# Editing a nanobody against a Rhodobacterales dihydrodipicolinate reductase

The target is a protein from Rhodobacterales annotated as dihydrodipicolinate reductase. The site combines β-strands bearing aromatic, aliphatic and arginine side chains with neighbouring loops. The binder is a 120-residue nanobody, numbered sequentially rather than by an antibody scheme.

Target sequence: MKLSGFLKALAVGITLTVPAMAQQVGRITSEEVFRAYALNRLWLADGGQVEIFADGRLRADWGGRILNAQWQWDAQRQMMCREGDFDGAARPYECQIISLTETGMSISRFEGRGPTFRFVEAVE

Starting nanobody: DVQLVESGGGLVQAGGSLGLSCAASGTTISNAHMGWYRQAPGKQREMVATSLSDGGTRYADSAKGRFTISRDNAKNTVYLQMNSLKPEDTAVYYCNYFSASNSIYVLDYWGQGTQVTVSS

Co-folded model of the target and the binder:
Amino acid sequence: MKLSGFLKALAVGITLTVPAMAQQVGRITSEEVFRAYALNRLWLADGGQVEIFADGRLRADWGGRILNAQWQWDAQRQMMCREGDFDGAARPYECQIISLTETGMSISRFEGRGPTFRFVEAVE
Amino acid sequence: DVQLVESGGGLVQAGGSLGLSCAASGTTISNAHMGWYRQAPGKQREMVATSLSDGGTRYADSAKGRFTISRDNAKNTVYLQMNSLKPEDTAVYYCNYFSASNSIYVLDYWGQGTQVTVSS
């Protein structure tokens, strides 16, 4: 039970000790939910990290090799799509399925027909 | 140092057939997901067919029943047989390589592409 309305209804801040994210696992199908849950967070995976910014930038770093991309939401596909440059080589426009998981987020490349990569949010 | 070289593109009349090849070097394809993608003028690149390292295959709806992806690990080559071609199949076709053991979200390889033109 992790919703914008959840935050609004419980703005008193009594107990967010139960992770709200654990109750909304599944594919993100709308831009509103994507912007609420995926943006402006540091997403960590084995050996790398991804950030997705509200201004349309996406940056990934794997061992000092950098993807710099622009993203947009494709409502018809219900996917995040990106195009950019990885370590000096062009990376073509590609749409990806974004899902919330119990521990964070996953990205399934090539419109969900490629591998799925799992991320956890960096804690401070 | 992985390189992919597509071949077999050309001009064909609607209803015809064409076979594409993608030869890989600098790696072996037996432990890889291999794919064919295409990009028509003014359109986004789209998946056509994927050959998974475990032997599974996947096809875009536009390709099902007409296109067949296959591979020959001994020749380090993946193929796309295209039958019943239509003008809307006109595109540059690209080969993609993605190691099955790769955990790096950003790492895959692409060929330079081969043009397929289907005339009406």
């Amino acid at each position: 039970m992790k919703l914008s309305g959840f935050l609004k209804a419980l703005a008193v801040g009594i107990t967010l000790t139960v992770p709200a994210m654990a109750q909304q696992v599944g594919r993100i199908t709308s831009e509103e939910v994507f912007r609420a849950y995926a943006l402006n967070r540091l997403w960590l995976a084995d050996g790398g990290q991804v950030e997705i910014f509200a201004d349309g930038r996406l940056r990934a770093d794997w061992g000092g090799r950098i993807l710099n991309a622009q993203w947009q939401w494709d409502a018809q596909r219900q996917m995040m799509c990106r195009e950019g440059d990885f370590d000096g080589a062009a990376r073509p426009y590609e749409c990806q399925i974004i899902s919330l998981t119990e521990t964070g987020m996953s990205i399934s490349r090539f419109e969900g027909r490629g591998p799925t990569f799992r991320f956890v949010e960096a804690v401070e | 140092d992985v390189q992919l070289v597509e071949s077999g593109g050309g001009l064909v009349q609607a209803g015809g057939s064409l076979g594409l090849s993608c030869a890989a070097s600098g790696t072996t394809i037996s432990n890889a997901h291999m794919g064919w993608y295409r990009q028509a003028p003014g359109k986004q690149r789209e998946m056509v067919a994927t050959s998974l390292s475990d032997g599974g295959t996947r096809y875009a709806d536009s390709a099902k029943g007409r296109f067949t992806i296959s591979r020959d690990n001994a020749k380090n080559t993946v193929y796309l047989q295209m039958n019943s071609l239509k003008p809307e199949d006109t595109a540059v076709y690209y080969c993609n390589y993605f190691s099955a053991s790769n955990s790096i979200y950003v790492l895959d390889y692409w060929g330079q592409g081969t043009q397929v033109t289907v005339s009406s």

At the outset, the nanobody's CDR3 loop lies against the strands, while CDR1, CDR2 and several framework residues meet the loops. All structures and effects on binding described here come from computation, not from experiment. Each mutant is compared with the parent, the best design up to that point.

## Y59→H and Y105→V

Binder Y59, in CDR2, only grazes target R113. Binder Y105, in CDR3, sits in a pocket that includes target V50, W62, I107 and F117. Its side chain hydrogen-bonds to target R82 and Q96, and its backbone to R109.

Predicted affinity falls sharply, and the mutant cannot be placed reliably on the target. Valine is probably too short for the pocket, though the edit at 59 may contribute.

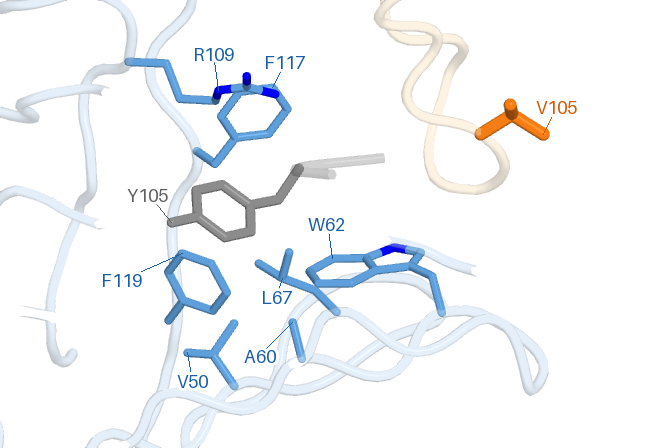
Y105→V laid onto the parent's pose near target V50, W62, R109 and F117, with the old side chain gray, the new one orange and target residues blue. In every panel, a dashed line is a polar contact in that particular model; the text goes by what most predictions agree on, which may be fewer bonds.

## H33→Y and V106→F

Binder H33, in CDR1, rests on target P115, while V106 in CDR3 touches target W62, L67 and F86.

This mutant is a better predicted binder and becomes the parent. Y33 adds target G114, and F106 extends to target A60, R65 and I66. The backbone of binder S103 also gains a hydrogen bond to target W62. Both larger rings plausibly cover more surface, but their shares of the gain cannot be separated.

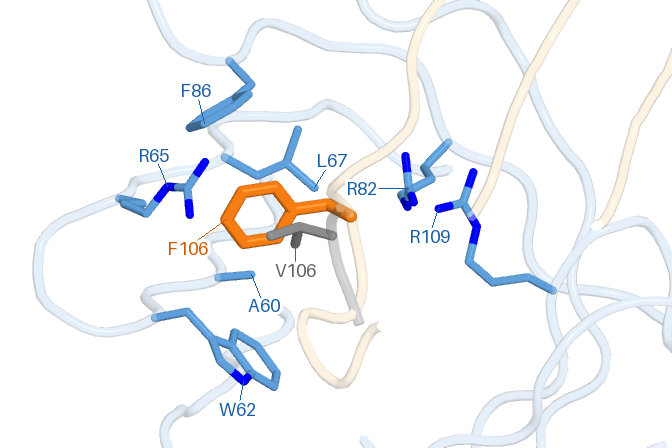
V106→F among target A60, W62, R65, L67 and F86.

## I104→L and L107→I

In CDR3, I104 lies against target W62 and R65, and binder L107 also touches R65.

Predicted affinity falls, so the parent stays. L104 keeps W62 but loses R65, while the new isoleucine at 107 adds target F86. These swaps move a branch without changing size, which suggests that shape matters at one position or both.

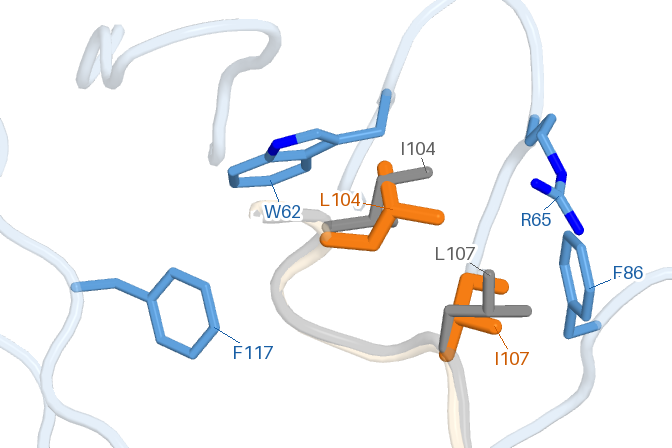
L107→I and I104→L beside target W62, R65 and F86.

## Y105→I and D108→Q

Binder Y105 fills its pocket. Nearby D108 forms a salt bridge with target R109 and a backbone hydrogen bond to R91, but sits close to the like-charged E94.

The result is a far poorer predicted binder with no dependable pose. Isoleucine lacks tyrosine's reach and hydroxyl, and neutral glutamine cannot form a salt bridge. Either loss could be responsible.

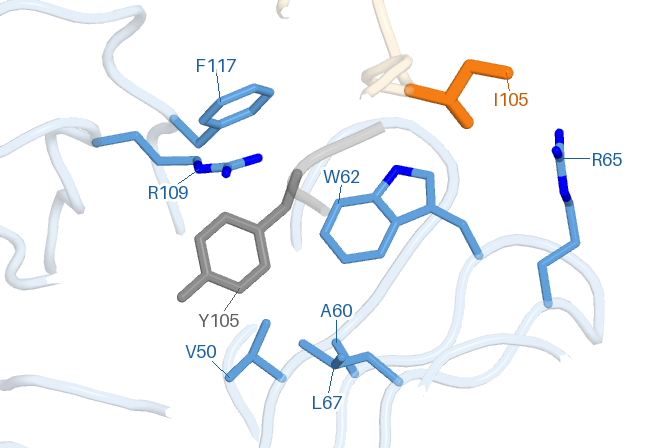
Y105→I laid onto the parent's pose near target V50, W62, R109 and F117.

## I104→F

Binder I104, which contacts target W62 and R65, is edited alone.

Predicted affinity falls. Phenylalanine reaches the same residues, but binder D108 loses its backbone hydrogen bond to target R91. The bulkier ring may nudge CDR3 out of position without finding any new partner.

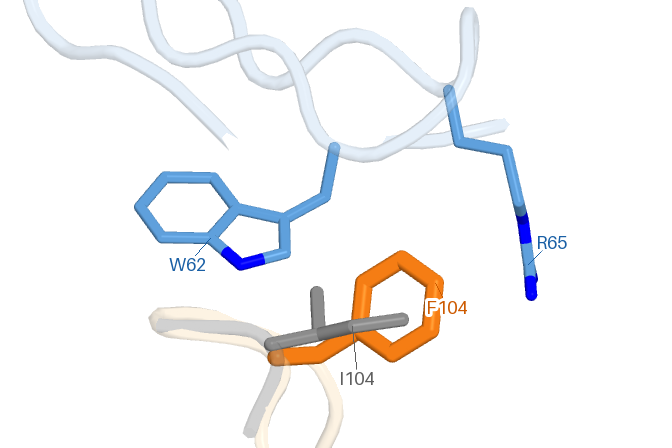
I104→F next to target W62 and R65.

## I104→L and F106→V

Binder I104 touches target W62 and R65, and F106 spreads across the patch around target W62, L67 and F86.

The pair makes a poorer predicted binder. L104 loses R65, and V106 gives up A60, R65 and I66. The backbone bond from binder D108 to target R91 also disappears. This fits a preference for a large ring at 106, although the leucine clouds the comparison.

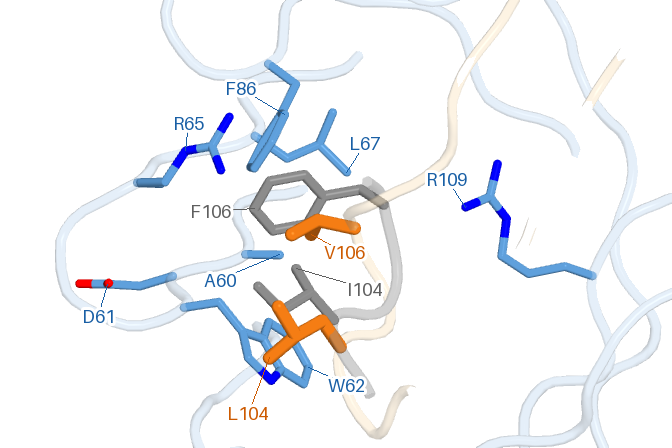
F106→V and I104→L with target A60, W62, R65, L67 and F86.

## Y105→F

This edit removes only the hydroxyl of binder Y105, the group that hydrogen-bonds to target R82 and Q96.

Predicted affinity falls. The ring stays against target V50, W62, I107, R109 and F117, and the backbone bond to R109 survives, but contact with A60, R82 and Q96 is gone. The pocket appears to reward a polar tip as well as a hydrophobic body.

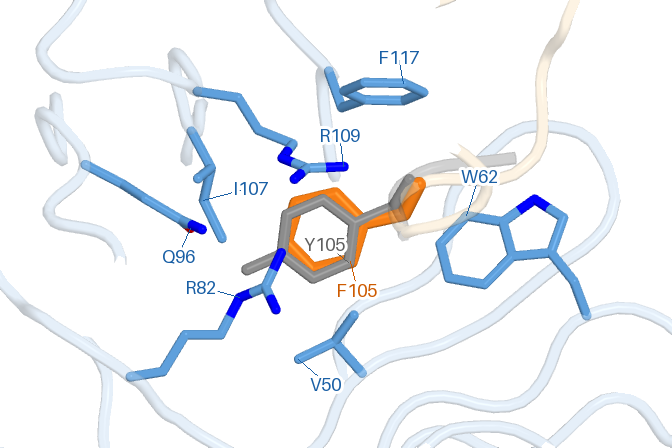
Y105→F amid target V50, W62, R82, Q96, R109 and F117.

## L52→Q and N102→S

Binder L52 in CDR2 scarcely reaches target R113, and N102 in CDR3 only brushes target F117.

Predicted affinity rises sharply, and both edits enter the parent. Q52 hydrogen-bonds to the backbone of R113, which leucine's side chain cannot do. S102 remains marginal, while binder D108 no longer sits close to target E94. The new bond is an attractive explanation, but neither edit is tested alone.

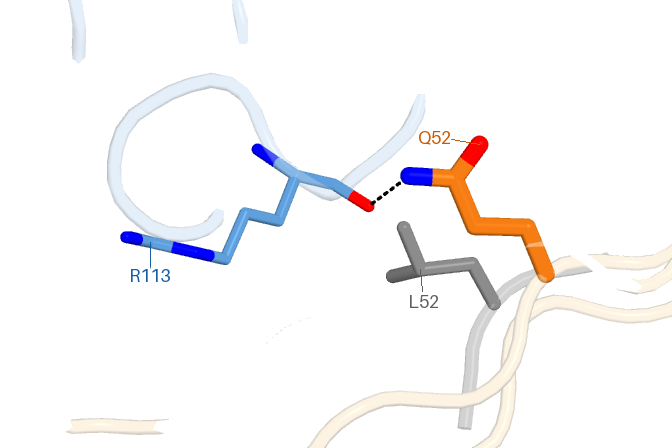
L52→Q beside target R113.

## G55→D and I104→L

Binder G55, in CDR2, has no lasting contact with the target. In this parent, I104 rests on target W62.

The mutant is a poorer predicted binder. D55 finds no steady partner, and L104 keeps W62. Binder S102 gains hydrogen bonds to target D46 and the backbone of R118, but binder Q44, R45 and R58 lose their packing on target Y93, P92 and R113, respectively. The nanobody may have tilted, gaining at one edge and losing more elsewhere.

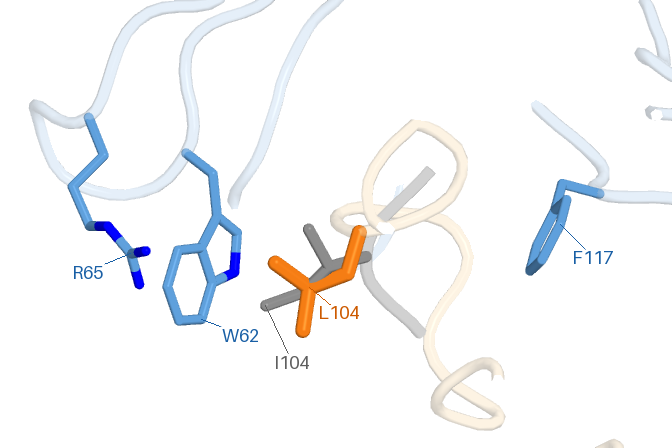
I104→L near target W62, R65 and F117.

## R58→G

Binder R58, in CDR2, lies against another arginine, target R113.

Predicted affinity rises, and the edit is carried forward. G58 hardly touches R113, and binder T50 now packs against that residue. Removing the side chain probably relieves crowding or repulsion between positive charges. A contact is not necessarily a favorable one.

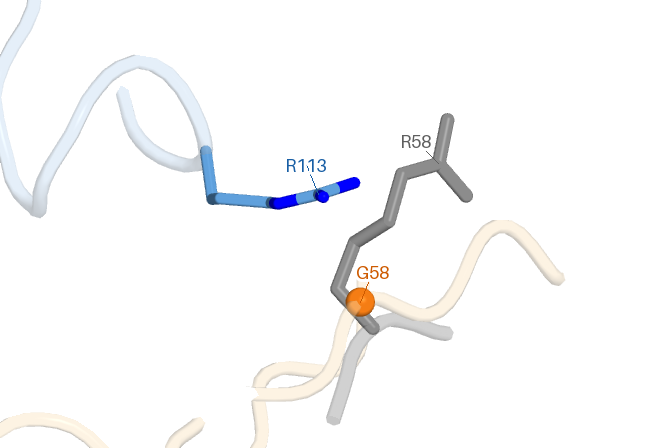
R58→G beside target R113.

## N96→I and S102→L

Binder N96, at the base of CDR3, contacts target F110, while S102 skims target F117.

Predicted affinity falls steeply. I96 still touches F110, but L102 makes no steady contact. Binder D108 loses its packing on F110, and F106 picks up target I66. These modest shifts do not explain so large a drop.

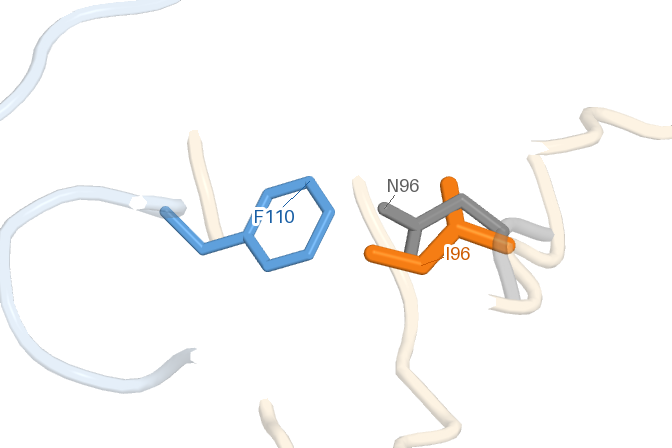
N96→I against target F110.

## Y33→D and T57→G

Binder Y33 now lies along target R113, G114 and P115. T57, in CDR2, is at the fringe of R113.

This is a much poorer predicted binder. D33 only grazes P115, and G57 has no stable contact. Binder T50 also loses R113, and F98 and D108 lose target F110. An acid might seem a good partner for R113, but no salt bridge forms, and the short side chain probably cannot replace the ring's broad surface.

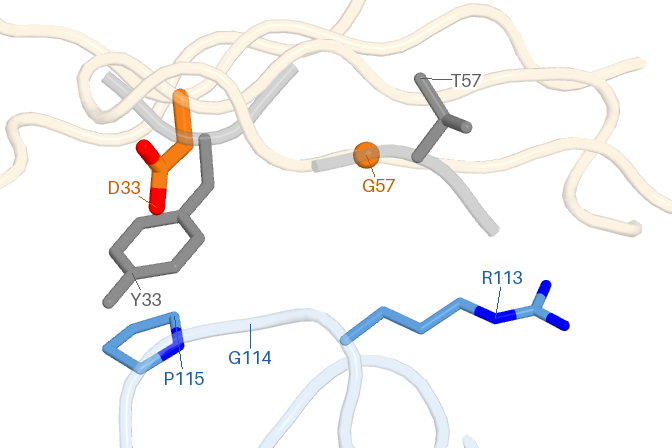
Y33→D and T57→G by target R113, G114 and P115.

## Y33→H and Y59→S

Binder Y33, spanning target R113 to P115, reverts to histidine, while Y59, which makes only slight contact with R113, becomes serine.

Predicted affinity falls by a wide margin. H33 keeps G114 and P115 but loses R113, although binder Q52 now packs there. S59 has no steady contact. The smaller ring may cover the loop less well, and losing Y59 could also unsettle CDR2.

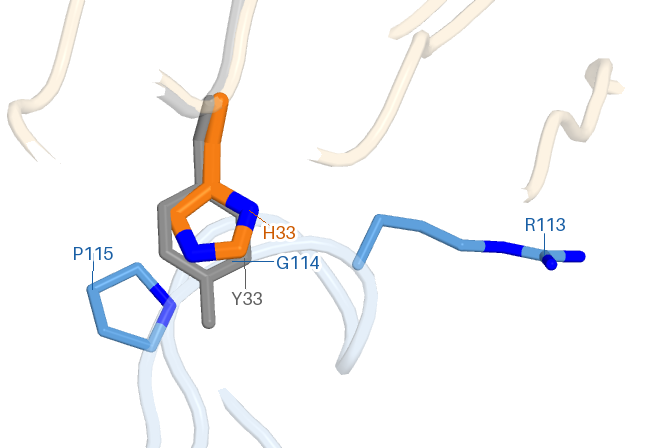
Y33→H along target R113, G114 and P115.

## S102→I and Y105→Q

Binder S102 lightly touches target F117, and Y105 occupies the pocket, bonded to target R82 and Q96.

The mutant is a far poorer predicted binder. I102 remains peripheral. Q105 retains only W62, F117 and the backbone bond to R109. Binder D108 gains a salt bridge to target R91, but neighbouring CDR3 packing thins. Glutamine is polar, yet seems unable to fill the pocket or reach the hydroxyl's partners.

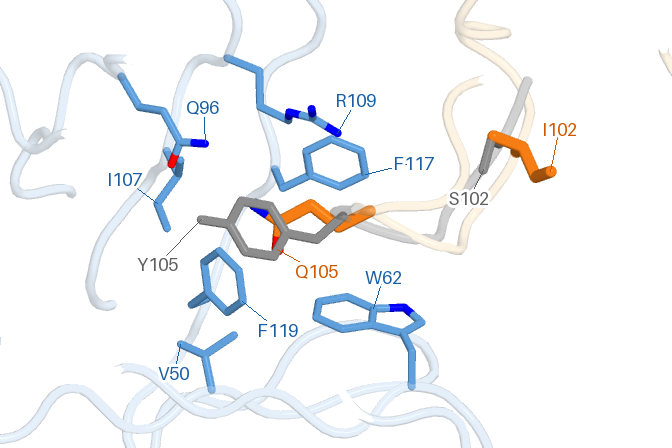
Y105→Q and S102→I with target V50, W62, Q96, R109 and F117.

## Y33→L

Binder Y33, lying on target R113, G114 and P115, is the only residue edited.

Predicted affinity falls sharply. Leucine leaves that stretch and touches target F110 instead. Hydrophobicity alone appears insufficient here, and tyrosine's long, flat side chain probably suits the glycine and proline surface better.

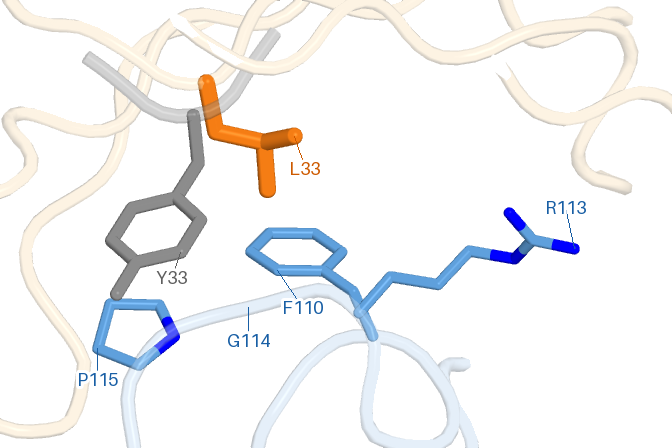
Y33→L near target F110, R113, G114 and P115.

## Y33→L and Y59→F

The same edit to binder Y33, over target R113 to P115, is paired with removal of the hydroxyl from Y59, at the edge of R113.

Again the mutant is a much poorer predicted binder. L33 touches F110, F59 remains marginal, and binder L107 loses target F86. Since Y33→L alone causes a large fall, this says little about F59 except that it offers no rescue.

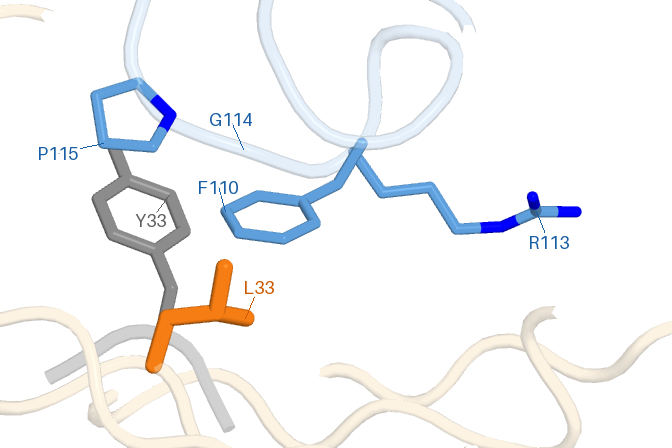
Y33→L with target F110, R113, G114 and P115.

## Y105→E and F106→I

Binder Y105 sits in the pocket. F106 covers target A60, W62, R65, L67 and F86, and its backbone hydrogen-bonds to R91.

Predicted affinity falls drastically, and no credible pose emerges. Despite the nearby arginines, burying glutamate in a partly hydrophobic pocket is likely costly. Isoleucine removes the adjacent ring at the same time, so both edits may contribute.

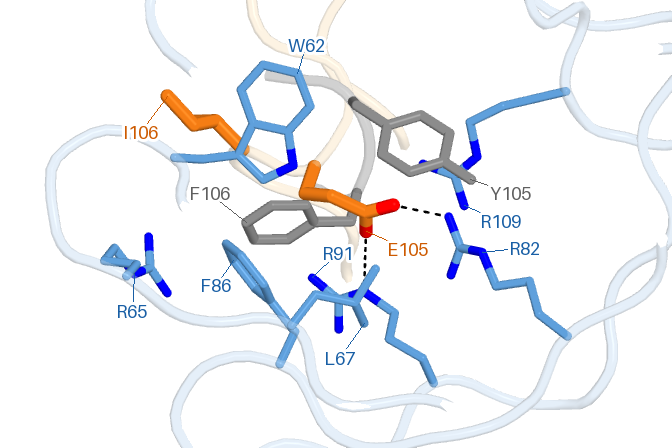
Y105→E and F106→I with target W62, L67, R82, F86 and R109.

## What this target wants

The best design carries H33→Y, L52→Q, R58→G, N102→S and V106→F. It is a far better predicted binder than the starting nanobody, and its interface is modelled with confidence.

Final nanobody: DVQLVESGGGLVQAGGSLGLSCAASGTTISNAYMGWYRQAPGKQREMVATSQSDGGTGYADSAKGRFTISRDNAKNTVYLQMNSLKPEDTAVYYCNYFSASSSIYFLDYWGQGTQVTVSS

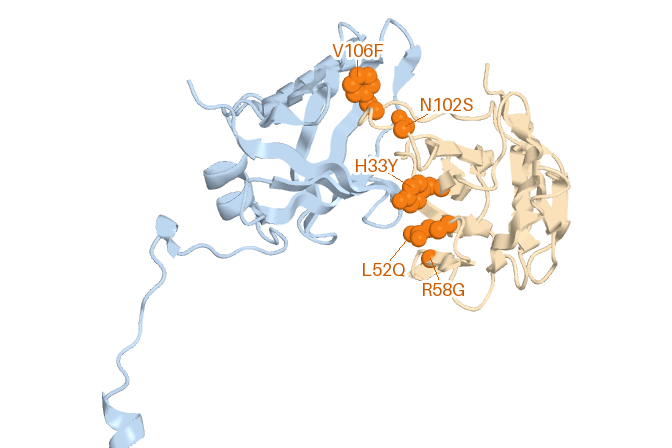
The final complex, with the target pale blue, the binder pale orange and side chains that differ from the start as orange spheres.

In CDR3, the predictions favor tyrosine at 105, with its ring in the pocket and its hydroxyl bonded to target R82 and Q96. They also favor isoleucine at 104 and, on evidence from paired edits, phenylalanine at 106 over target W62, L67 and F86. Binder D108 supplies a salt bridge to target R109, while binder F98 and framework residues Y37, Q44, R45 and W110 provide packing that no edit tests.

Along target R113 to P115, the predictions favor tyrosine at binder position 33 and glycine over arginine at 58. Glutamine at 52 offers a hydrogen bond to the target backbone, though its benefit is inseparable from that of serine at 102.

The changes to avoid, as modelled, are replacing either Y33 or Y105, enlarging I104 and placing a positive side chain at 58 against target R113. Leucine at 104 and hydrophobic residues at 102 appear only in poorer predicted binders, but always alongside another edit.